# Reading a nanobody interface on a DUF4406 protein

The target is a DUF4406 domain-containing protein from Eubacteriales; DUF stands for "domain of unknown function". The binder is a nanobody, a single antibody domain that recognizes its partner mainly through three loops, CDR1, CDR2 and CDR3. Starting from one design, each round applied a few substitutions to the best version so far, the baseline. Structures and outcomes alike are model predictions, and no experiment has tested any of them.

Target sequence: MTQTKGVVYLAGPISSNLDGYQREFSIARELVRGAGYTTVDSTFLPLGLKENDYMRISLAVLEAADTVVALKGWTHSQGAQIEWAYAQRTGKRRLTLAQFCEENNILNAPEDTEVGKREKAG

Starting nanobody: QVKLEESGGGLVQAGGSLRLSCAASGSTSRASVTGWFRQAPGKEREFVADILNVKNTPYYADSVKGRFTIYRDNYKNTVYLQMNSLKPEDTAVYYCNARDIIREIDYWGQGTQVTVSS

Here is the predicted structure of the unmutated complex.
Amino acid sequence: MTQTKGVVYLAGPISSNLDGYQREFSIARELVRGAGYTTVDSTFLPLGLKENDYMRISLAVLEAADTVVALKGWTHSQGAQIEWAYAQRTGKRRLTLAQFCEENNILNAPEDTEVGKREKAG
Amino acid sequence: QVKLEESGGGLVQAGGSLRLSCAASGSTSRASVTGWFRQAPGKEREFVADILNVKNTPYYADSVKGRFTIYRDNYKNTVYLQMNSLKPEDTAVYYCNARDIIREIDYWGQGTQVTVSS
Repeated sequence: MTQTKGVVYLAGPISSNLDGYQREFSIARELVRGAGYTTVDSTFLPLGLKENDYMRISLAVLEAADTVVALKGWTHSQGAQIEWAYAQRTGKRRLTLAQFCEENNILNAPEDTEVGKREKAG
Repeated sequence: QVKLEESGGGLVQAGGSLRLSCAASGSTSRASVTGWFRQAPGKEREFVADILNVKNTPYYADSVKGRFTIYRDNYKNTVYLQMNSLKPEDTAVYYCNARDIIREIDYWGQGTQVTVSS
């Protein structure tokens, strides 16, 4: 039985970043799940739904989360801004991905450790 | 003082192989994600592949899965893109991108030309 630290909703641009959003969400999922959380987001929805239905479904998914983590570019995404504001109004915790990573001490590349800093010249 | 240096581009026949290198120095050594984008004439820059440094987790665009392999040499602070089974559609300028997620900074290389002839 796996218990997690909680449920994190990932909020980020999709329609304004159709060629890149899958990568952005994949990075965030890896990092947030690696810290011991469950992640949810709306990237499972197919293209072609009405905008109001995307928003309605996304907010329903967000309701399942304790925390919203905002991804790169979220301040230029109307949907992500709405999710962020909804999270604020409903008492959910809100972080950017950068803040989440810093708080959880993840993203320590090997060369950023004491051993990595002694790397051989070359 | 902050540099990403790409190398390994060139001209190759369809079906051939090339390996791109991206060496990071200075602040780019703190990057959380390093990878490659490409831009063909008249098109927007598109994602190719990247690698999440903390777990060496690769991610690929659908158009290159199975043909391209990205990997990191932590000792040299260098990321490689092995490009096999190249197609004319792969012709583009390839740009290295290094992202420091905590500091919210992106670094870009100058680009290296890859040309795949029929």

Residues are numbered sequentially along each chain, not by an antibody scheme. In the starting model, the nanobody sat against a target helix bearing R23, E24, S26, I27, E30 and L31. A second helix contributed L97 and A98, and nearby loops contributed K72 and L107. The patch is therefore mixed: greasy residues (I27, L31, L97, L107) lie among charged ones (R23, E24, E30, K72).

The starting nanobody mirrored that mixture. V33 in CDR1 lay on I27, and L52 in CDR2 covered E30 and L31. I101 in CDR3 packed against L97 and L107. Among the charged residues, D50 paired with R23, R99 with E24, and D106 with K72.

## Round 1: S32E/Y59R/I101L/E104D

These substitutions touched all three loops. In the baseline, S32 rested on target L107, Y59 lay over R23 and S26, I101 filled the space by L97 and L107, and E104 packed on A98. The combination was strongly disfavored by the calculation, so the baseline was unchanged. The variant could not be placed reliably, leaving no new contacts to interpret. One likely contributor is the loss of tyrosine's broad ring at position 59, though the four changes were never separated.

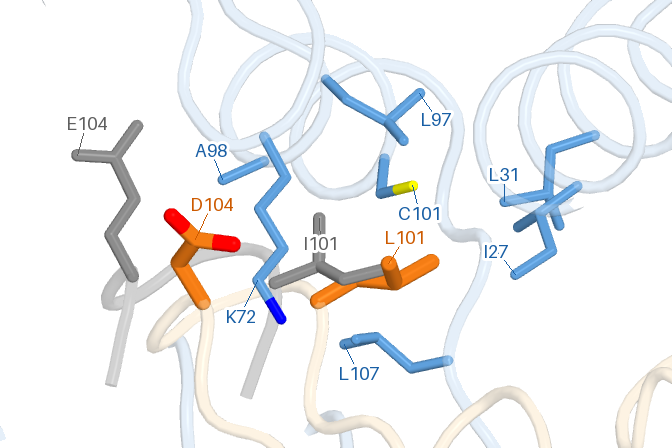
The I101L and E104D substitutions, with the old side chains in gray, the new ones in orange and target residues including L97, A98 and L107 in blue. Only one of the repeated predictions is pictured each time, with dashes for its possible hydrogen bonds; the text goes by what most predictions agree on, which may be fewer bonds.

## Round 2: T57S/N97Q/I102L

T57 in CDR2 hydrogen-bonded to target E30 and packed on it. In CDR3, N97 made only faint contact with R23, while I102 packed on L107. This trio was favored by the calculation, and all three substitutions entered the baseline. S57 kept the hydrogen bond to E30 but lost the packing, and Q97 still only grazed R23. L102 now reached C101 and E102 as well as L107. That wider contact may have helped, since leucine is as greasy as isoleucine but differently shaped.

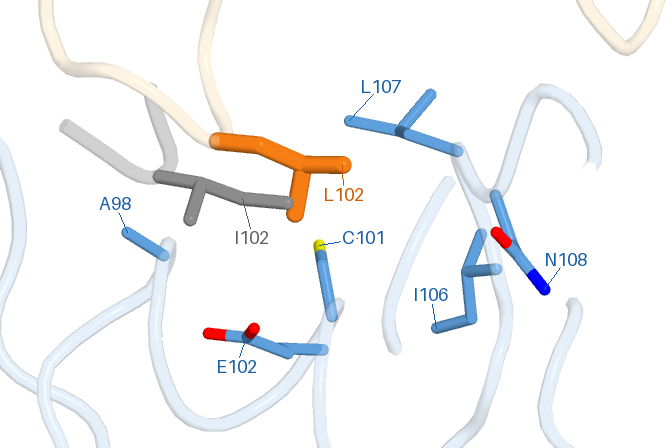
The I102L substitution beside target residues C101, E102 and L107.

## Round 3: V33L/V54I/P58L

V33 in CDR1 had only light contact with target I27 by this point. In CDR2, V54 packed on L107, and P58 had no lasting contact. The set was predicted to be advantageous, and all three substitutions were carried forward. L33 packed firmly on I27, I54 covered I106 as well as L107, and L58 met V115, with backbone hydrogen bonds to G116 and R118. The binder also shifted, giving D50 a second salt bridge, to R118, while S57 exchanged its hydrogen bond to E30 for packing. Larger greasy side chains plausibly suited the greasy surface, but the shift makes individual credit impossible to assign.

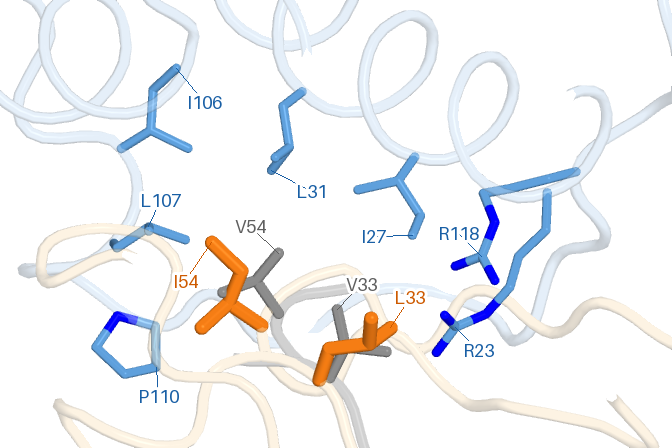
V33L and V54I near target residues I27, I106 and L107, with the old binder laid onto the new pose.

## Round 4: S32W/L52Q/K55L/S57N

S32 sat on target L107, and L52 on E30 and L31. K55 only brushed E30 and its neighbors, while S57 packed on E30 and R118 and hydrogen-bonded to R118 through its own backbone. The calculation disfavored this set by a wide margin, and none of it was kept. W32 gained a broad footprint on L31, I106, L107 and N108, and N57 hydrogen-bonded to E30. However, the pose moved, and contacts to V115 and the D50–R118 salt bridge disappeared. Q52 now touched only I27; a polar side chain in place of a greasy one may have been part of the cost.

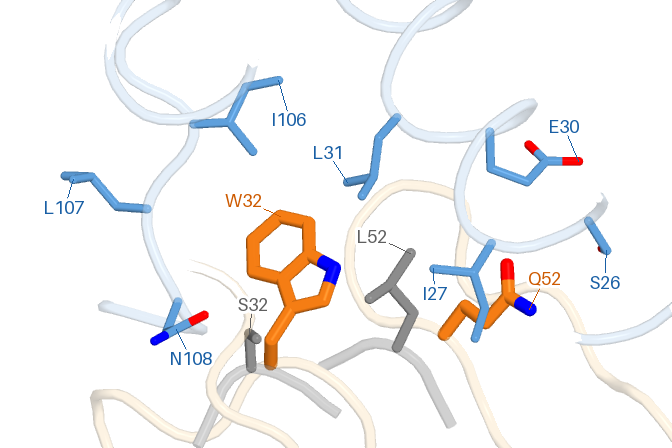
S32W and L52Q near target residues I27, L31 and L107.

## Round 5: N56I/S57Q/I101F

N56 in CDR2 packed on target V115 and shared a backbone hydrogen bond with G116. S57 touched E30 and R118, and I101 in CDR3 packed between L97 and L107. Together the changes were predicted to be highly damaging, so the baseline stood. F101 reached I27, L31 and L97 but gave up L107, I56 touched nothing steadily, and Q57 kept only E30. The pose shifted, with further losses at V115, G116 and R118. Phenylalanine's bulkier ring may have fitted the space poorly, though its two companions could equally be responsible.

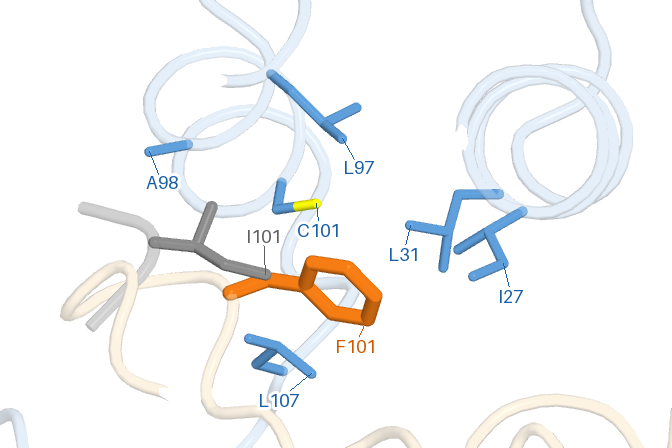
I101F beside target residues L31, L97 and L107.

## Round 6: L52Q/N56Y/Y59N

All three positions lie in CDR2. L52 covered target E30 and L31, N56 held V115 and G116, and Y59 spread across Q22, R23, S26, R118 and K120. This combination was strongly disfavored by the calculation and was dropped. No dependable placement emerged, so the fate of those contacts is unknown. A reasonable inference is that asparagine is too small to replace the tyrosine at position 59, which touched five target residues.

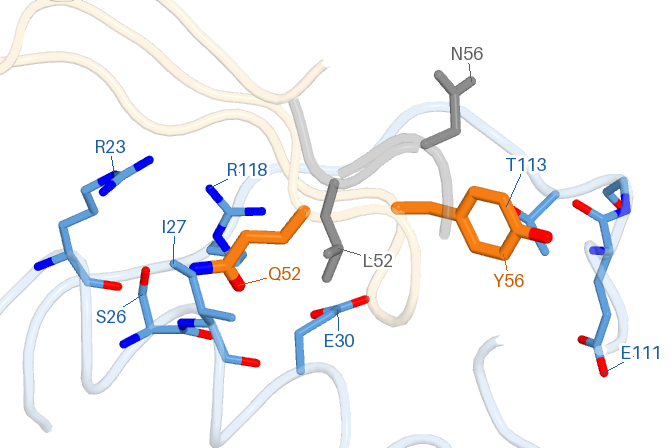
L52Q and N56Y near target residues E30, L31 and R118, with the variant laid onto the earlier pose.

## Round 7: S32Y/L33E/D50K/S57Y

S32 and L33 in CDR1 rested on target L107 and I27, respectively. In CDR2, D50 formed salt bridges with R23 and R118, and S57 touched E30 and R118. The outcome was a predicted heavy loss, and the earlier baseline was retained. The model gave no trustworthy arrangement for the new side chains. The charge reversal at position 50 offers a plausible reason: lysine would put a positive charge where aspartate had faced two arginines.

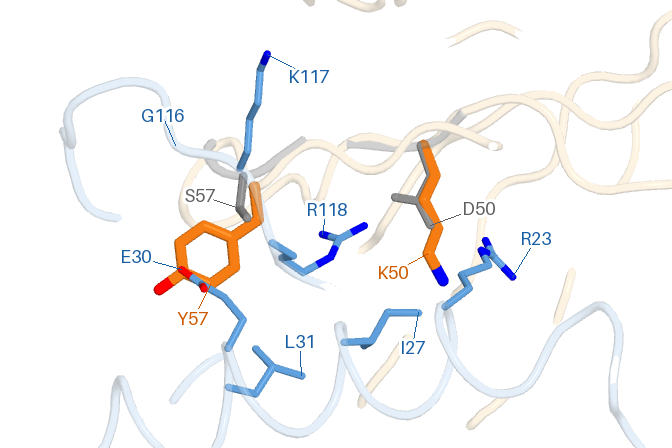
D50K and S57Y near target residues R23, E30 and R118, with the variant laid onto the earlier pose.

## Round 8: L33Y/L52A/D106S

L33 packed on target I27, L52 lay on E30 and L31, and D106 in CDR3 made a salt bridge with K72. The calculation disfavored the trio by a large margin, and the baseline did not change. Its pose was too uncertain to show what replaced those contacts. Alanine is much smaller than leucine, so lost greasy contact at position 52 is one likely factor, alongside the untested contributions of the other two changes.

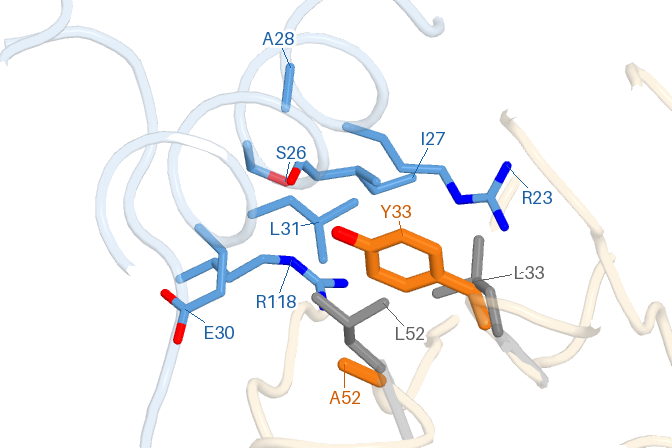
L33Y and L52A near target residues I27, E30 and L31, with the variant laid onto the earlier pose.

## Round 9: K55S/L58K/R99E

K55 made slight contact around target E30. L58 packed on V115, with backbone hydrogen bonds to G116 and R118, and R99 in CDR3 paired with E24 despite having R23 and K72 close by. The set was disfavored by the calculation, though less severely than those in the preceding rounds, and it was not adopted. S55 gained a hydrogen bond to E30, but K58 found no steady partner. E99 switched its salt bridge to K72, and the shifted pose lost D50's link to R118. E99 also sat near E24, and this like-charge pairing may have hurt.

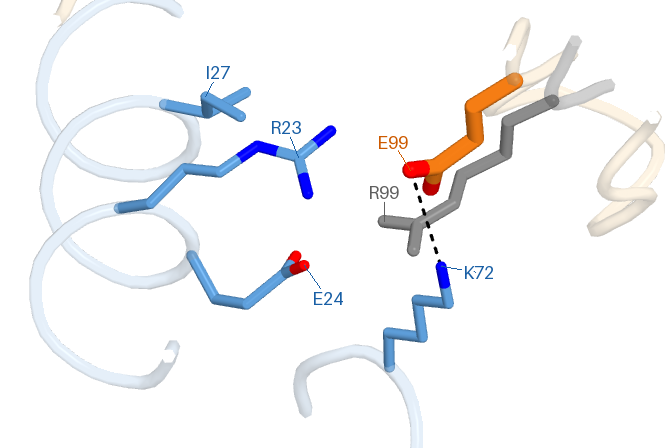
R99E among target residues R23, E24 and K72.

## Round 10: D50G/L52G/D106E

D50 bridged target R23 and R118, L52 covered E30 and L31, and D106 paired with K72. These changes were predicted to be severely damaging, and the baseline carried on unaltered. There was no reliable pose from which to read new contacts. Glycine has no side chain beyond a hydrogen, so G50 cannot supply a charge and G52 cannot supply a greasy surface. That double loss is a likely explanation, whereas D106E at least preserved the negative charge.

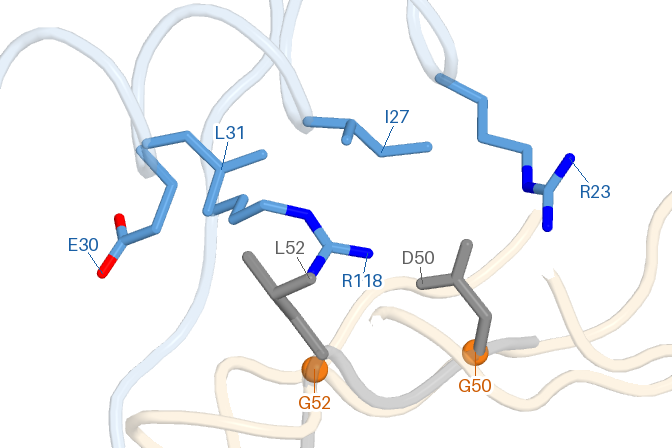
D50G and L52G near target residues R23, E30, L31 and R118, with the variant laid onto the earlier pose.

## Round 11: I51N/S57G/L58V/E104K

I51 in CDR2 barely met target R118. S57 contacted E30 and R118, L58 packed on V115, and E104 in CDR3 packed on A98. The group was strongly disfavored by the calculation, and every change was set aside. The model did not settle on a credible binding arrangement. Valine is smaller than leucine and may have covered V115 less well, but this mild change came with three others, so the cause remains open.

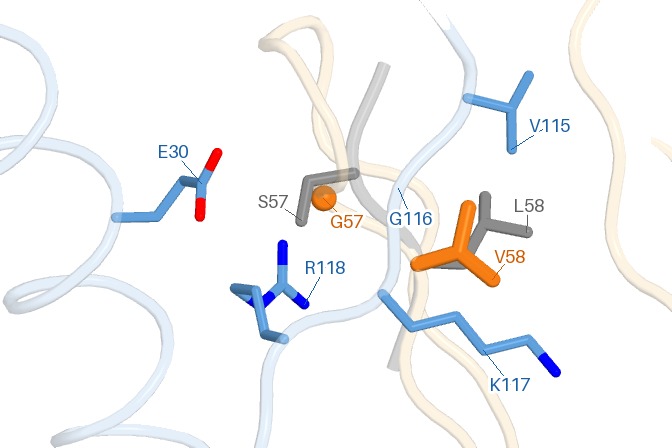
S57G and L58V near target residues E30, V115 and R118, with the variant laid onto the earlier pose.

## Round 12: S29N/I51A/Y59I/D106Y

S29 and I51 had only marginal contact, with target L107 and R118, respectively. Y59 spread over Q22, R23, S26, R118 and K120, and D106 paired with K72. The result was a large predicted setback, leaving the baseline in place. I59 kept S26 and gained I27 but lost its other partners. Y106 packed on K72 without a salt bridge, and the pose shifted away from some V115, G116 and R118 contacts. Isoleucine lacks tyrosine's ring and hydroxyl, which may explain part of the loss.

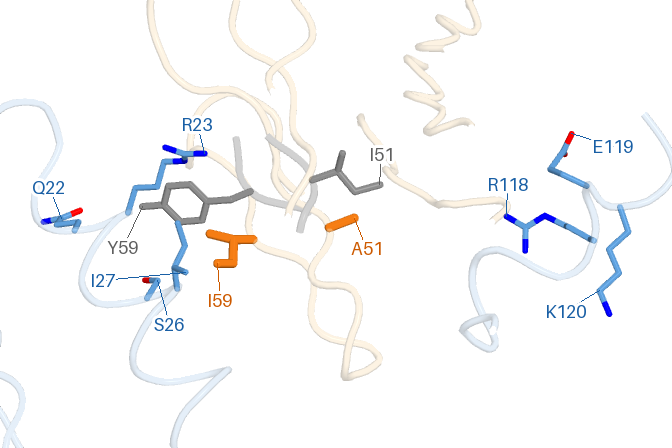
I51A and Y59I near target residues R23, S26, I27 and R118.

## Round 13: L52V/N56H/I101W

L52 lay on target E30 and L31, N56 packed on V115 with a backbone hydrogen bond to G116, and I101 sat against L97 and L107. The calculation disfavored this trio heavily, and it was not carried forward. The binder's placement was too doubtful to interpret. Tryptophan is far larger than isoleucine and may have crowded the space at position 101, but V52 and H56 remain possible culprits.

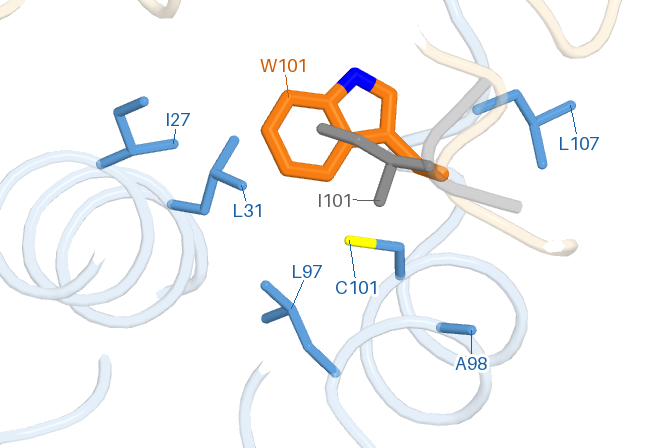
I101W beside target residues L97, A98 and L107.

## Round 14: L33I/L52R/Y59E

L33 packed on target I27, L52 on E30 and L31, and Y59 on a group that included R23, S26 and R118. The combination was predicted to be deeply unfavorable, so the baseline held. No firm pose was available to show where the new side chains went. L33I was a gentle change, whereas L52R put a charge where a greasy side chain had touched L31. That change may have contributed, as may the loss of Y59's ring.

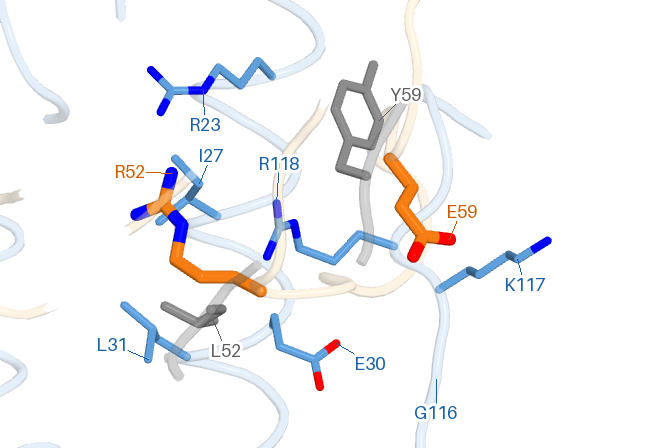
L52R and Y59E near target residues R23, E30, L31 and R118, with the variant laid onto the earlier pose.

## Round 15: D50I/N56I/E104K

D50 made salt bridges to target R23 and R118, N56 touched V115 and G116, and E104 packed on A98. Again the calculation strongly disfavored the set, and the baseline was left as it was. The modelled complex was not certain enough to reveal new contacts. Isoleucine cannot form a salt bridge, so the loss of negative charge at position 50 is a sensible suspect, though not an isolated one.

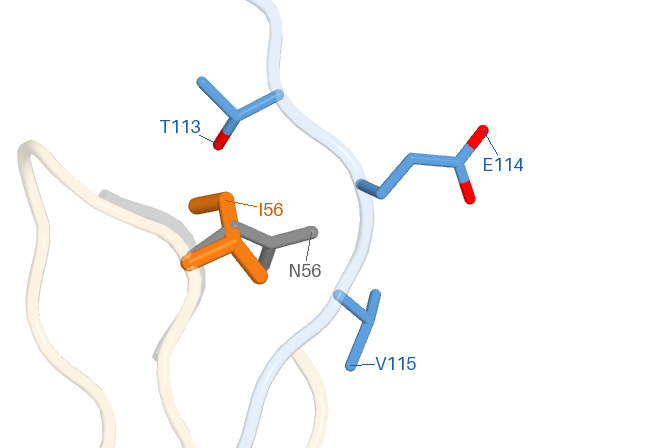
N56I near target residues T113, E114 and V115, with the variant laid onto the earlier pose.

## Round 16: I54P/S57R/Q97L/I101T

I54 packed on target I106 and L107, and S57 touched E30 and R118. In CDR3, Q97 hydrogen-bonded to R23, and I101 packed on L97 and L107. The four changes were predicted to be very damaging together, and none was retained. Their new contacts could not be assigned with confidence. Threonine is smaller and more polar than isoleucine, so weaker greasy contact at position 101 is one possible reason among several.

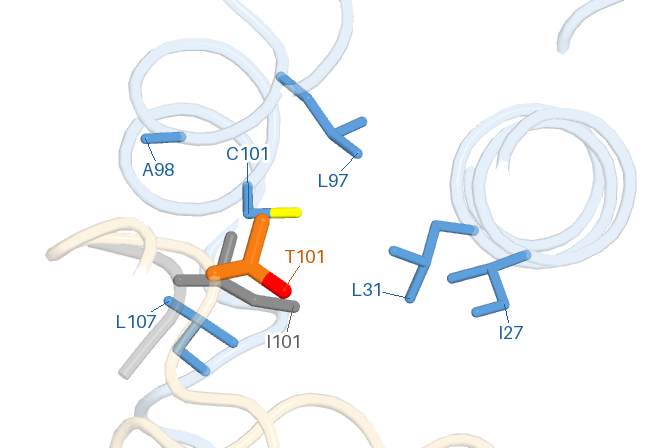
I101T beside target residues L97, C101 and L107.

## Round 17: K55S/Y59H/R99E

K55 lightly touched the area around target E30, Y59 covered Q22, R23, S26, R118 and K120, and R99 paired with E24. The trio was disfavored by the calculation, to a moderate rather than extreme degree, and the baseline remained. S55 and S57 both hydrogen-bonded to E30. H59 kept R23, gained I27 and hydrogen-bonded to S26, but lost the wider footprint. E99 paired with K72 while facing E24, so like-charge repulsion is again a plausible cost.

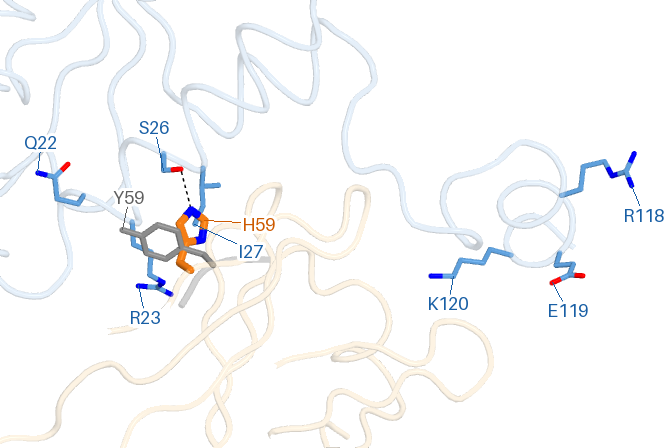
Y59H near target residues R23, S26, I27 and R118.

## Round 18: R30I/K55S/S57K/D106Q

R30 in CDR1 had no steady contact. K55 brushed the area around target E30, S57 packed on E30 and R118, and D106 held a salt bridge with K72. This set was favored by the calculation, and all four substitutions joined the baseline. S55 hydrogen-bonded to E30, K57 packed on E30, and Q106 kept only faint contact with K72. In the shifted pose, Y59 gained I27 and hydrogen bonds to S26 and the backbone of I27, while D50 lost R118. Positive K57 beside negative E30 may have helped, but the contacts do not show which change mattered most.

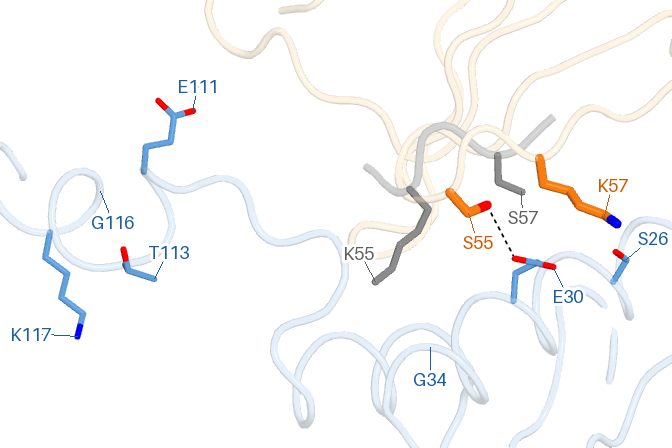
K55S and S57K near target residues S26, E30 and G116.

## The design that came out on top

The baseline after that round was the best design overall, and the calculation favored it over the starting nanobody by a large margin. It combines R30I, V33L, V54I, K55S, T57K, P58L, N97Q, I102L and D106Q.

Final nanobody: QVKLEESGGGLVQAGGSLRLSCAASGSTSIASLTGWFRQAPGKEREFVADILNISNKLYYADSVKGRFTIYRDNYKNTVYLQMNSLKPEDTAVYYCQARDILREIQYWGQGTQVTVSS

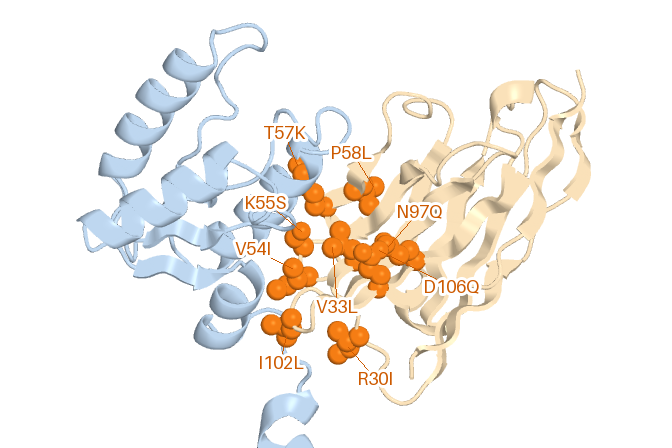
The whole final complex, with the target in pale blue, the binder in pale orange and the side chains that differ from the start shown as orange spheres.

## What this target wants from a binder

The predictions favor a greasy core bordered by well-placed charge and polarity. On the binder, L33 should meet target I27, I54 should meet L107, and L102 should cover C101, E102 and L107. The substitutions that created these residues all arrived in favored groups, so their separate contributions are unknown. I101, which packs on L97 and L107, is best left alone: leucine, phenylalanine, tryptophan and threonine all appeared there only in strongly disfavored sets. The same caution applies to L52, where glutamine, alanine, glycine, valine and arginine fared no better.

Around this core, the predictions favor an acid at position 50 to pair with R23, since every set that removed D50 was heavily disfavored. They also favor a base at position 99 to pair with E24; both sets containing R99E did worse. Near E30, serine at 55 and lysine at 57 make a promising pair. K55S also appeared in two disfavored sets, but both carried R99E. Y59 deserves protection, because all five replacements tried there belonged to losing groups.

Some contacts look more negotiable. The D106–K72 salt bridge was lost in the best design, so it does not seem essential, although other changes at position 106 came in disfavored sets. L58 was part of a favored group, yet it has no firm contact in the final model, so its value is uncertain.

The main things to avoid are polar, charged or undersized side chains at position 52, loss of the acid at 50, and an acid at 99 near E24. Because substitutions were always tested in groups, these are patterns the predictions favor, not proven rules. Single substitutions, followed by laboratory binding measurements, would be the way to test them.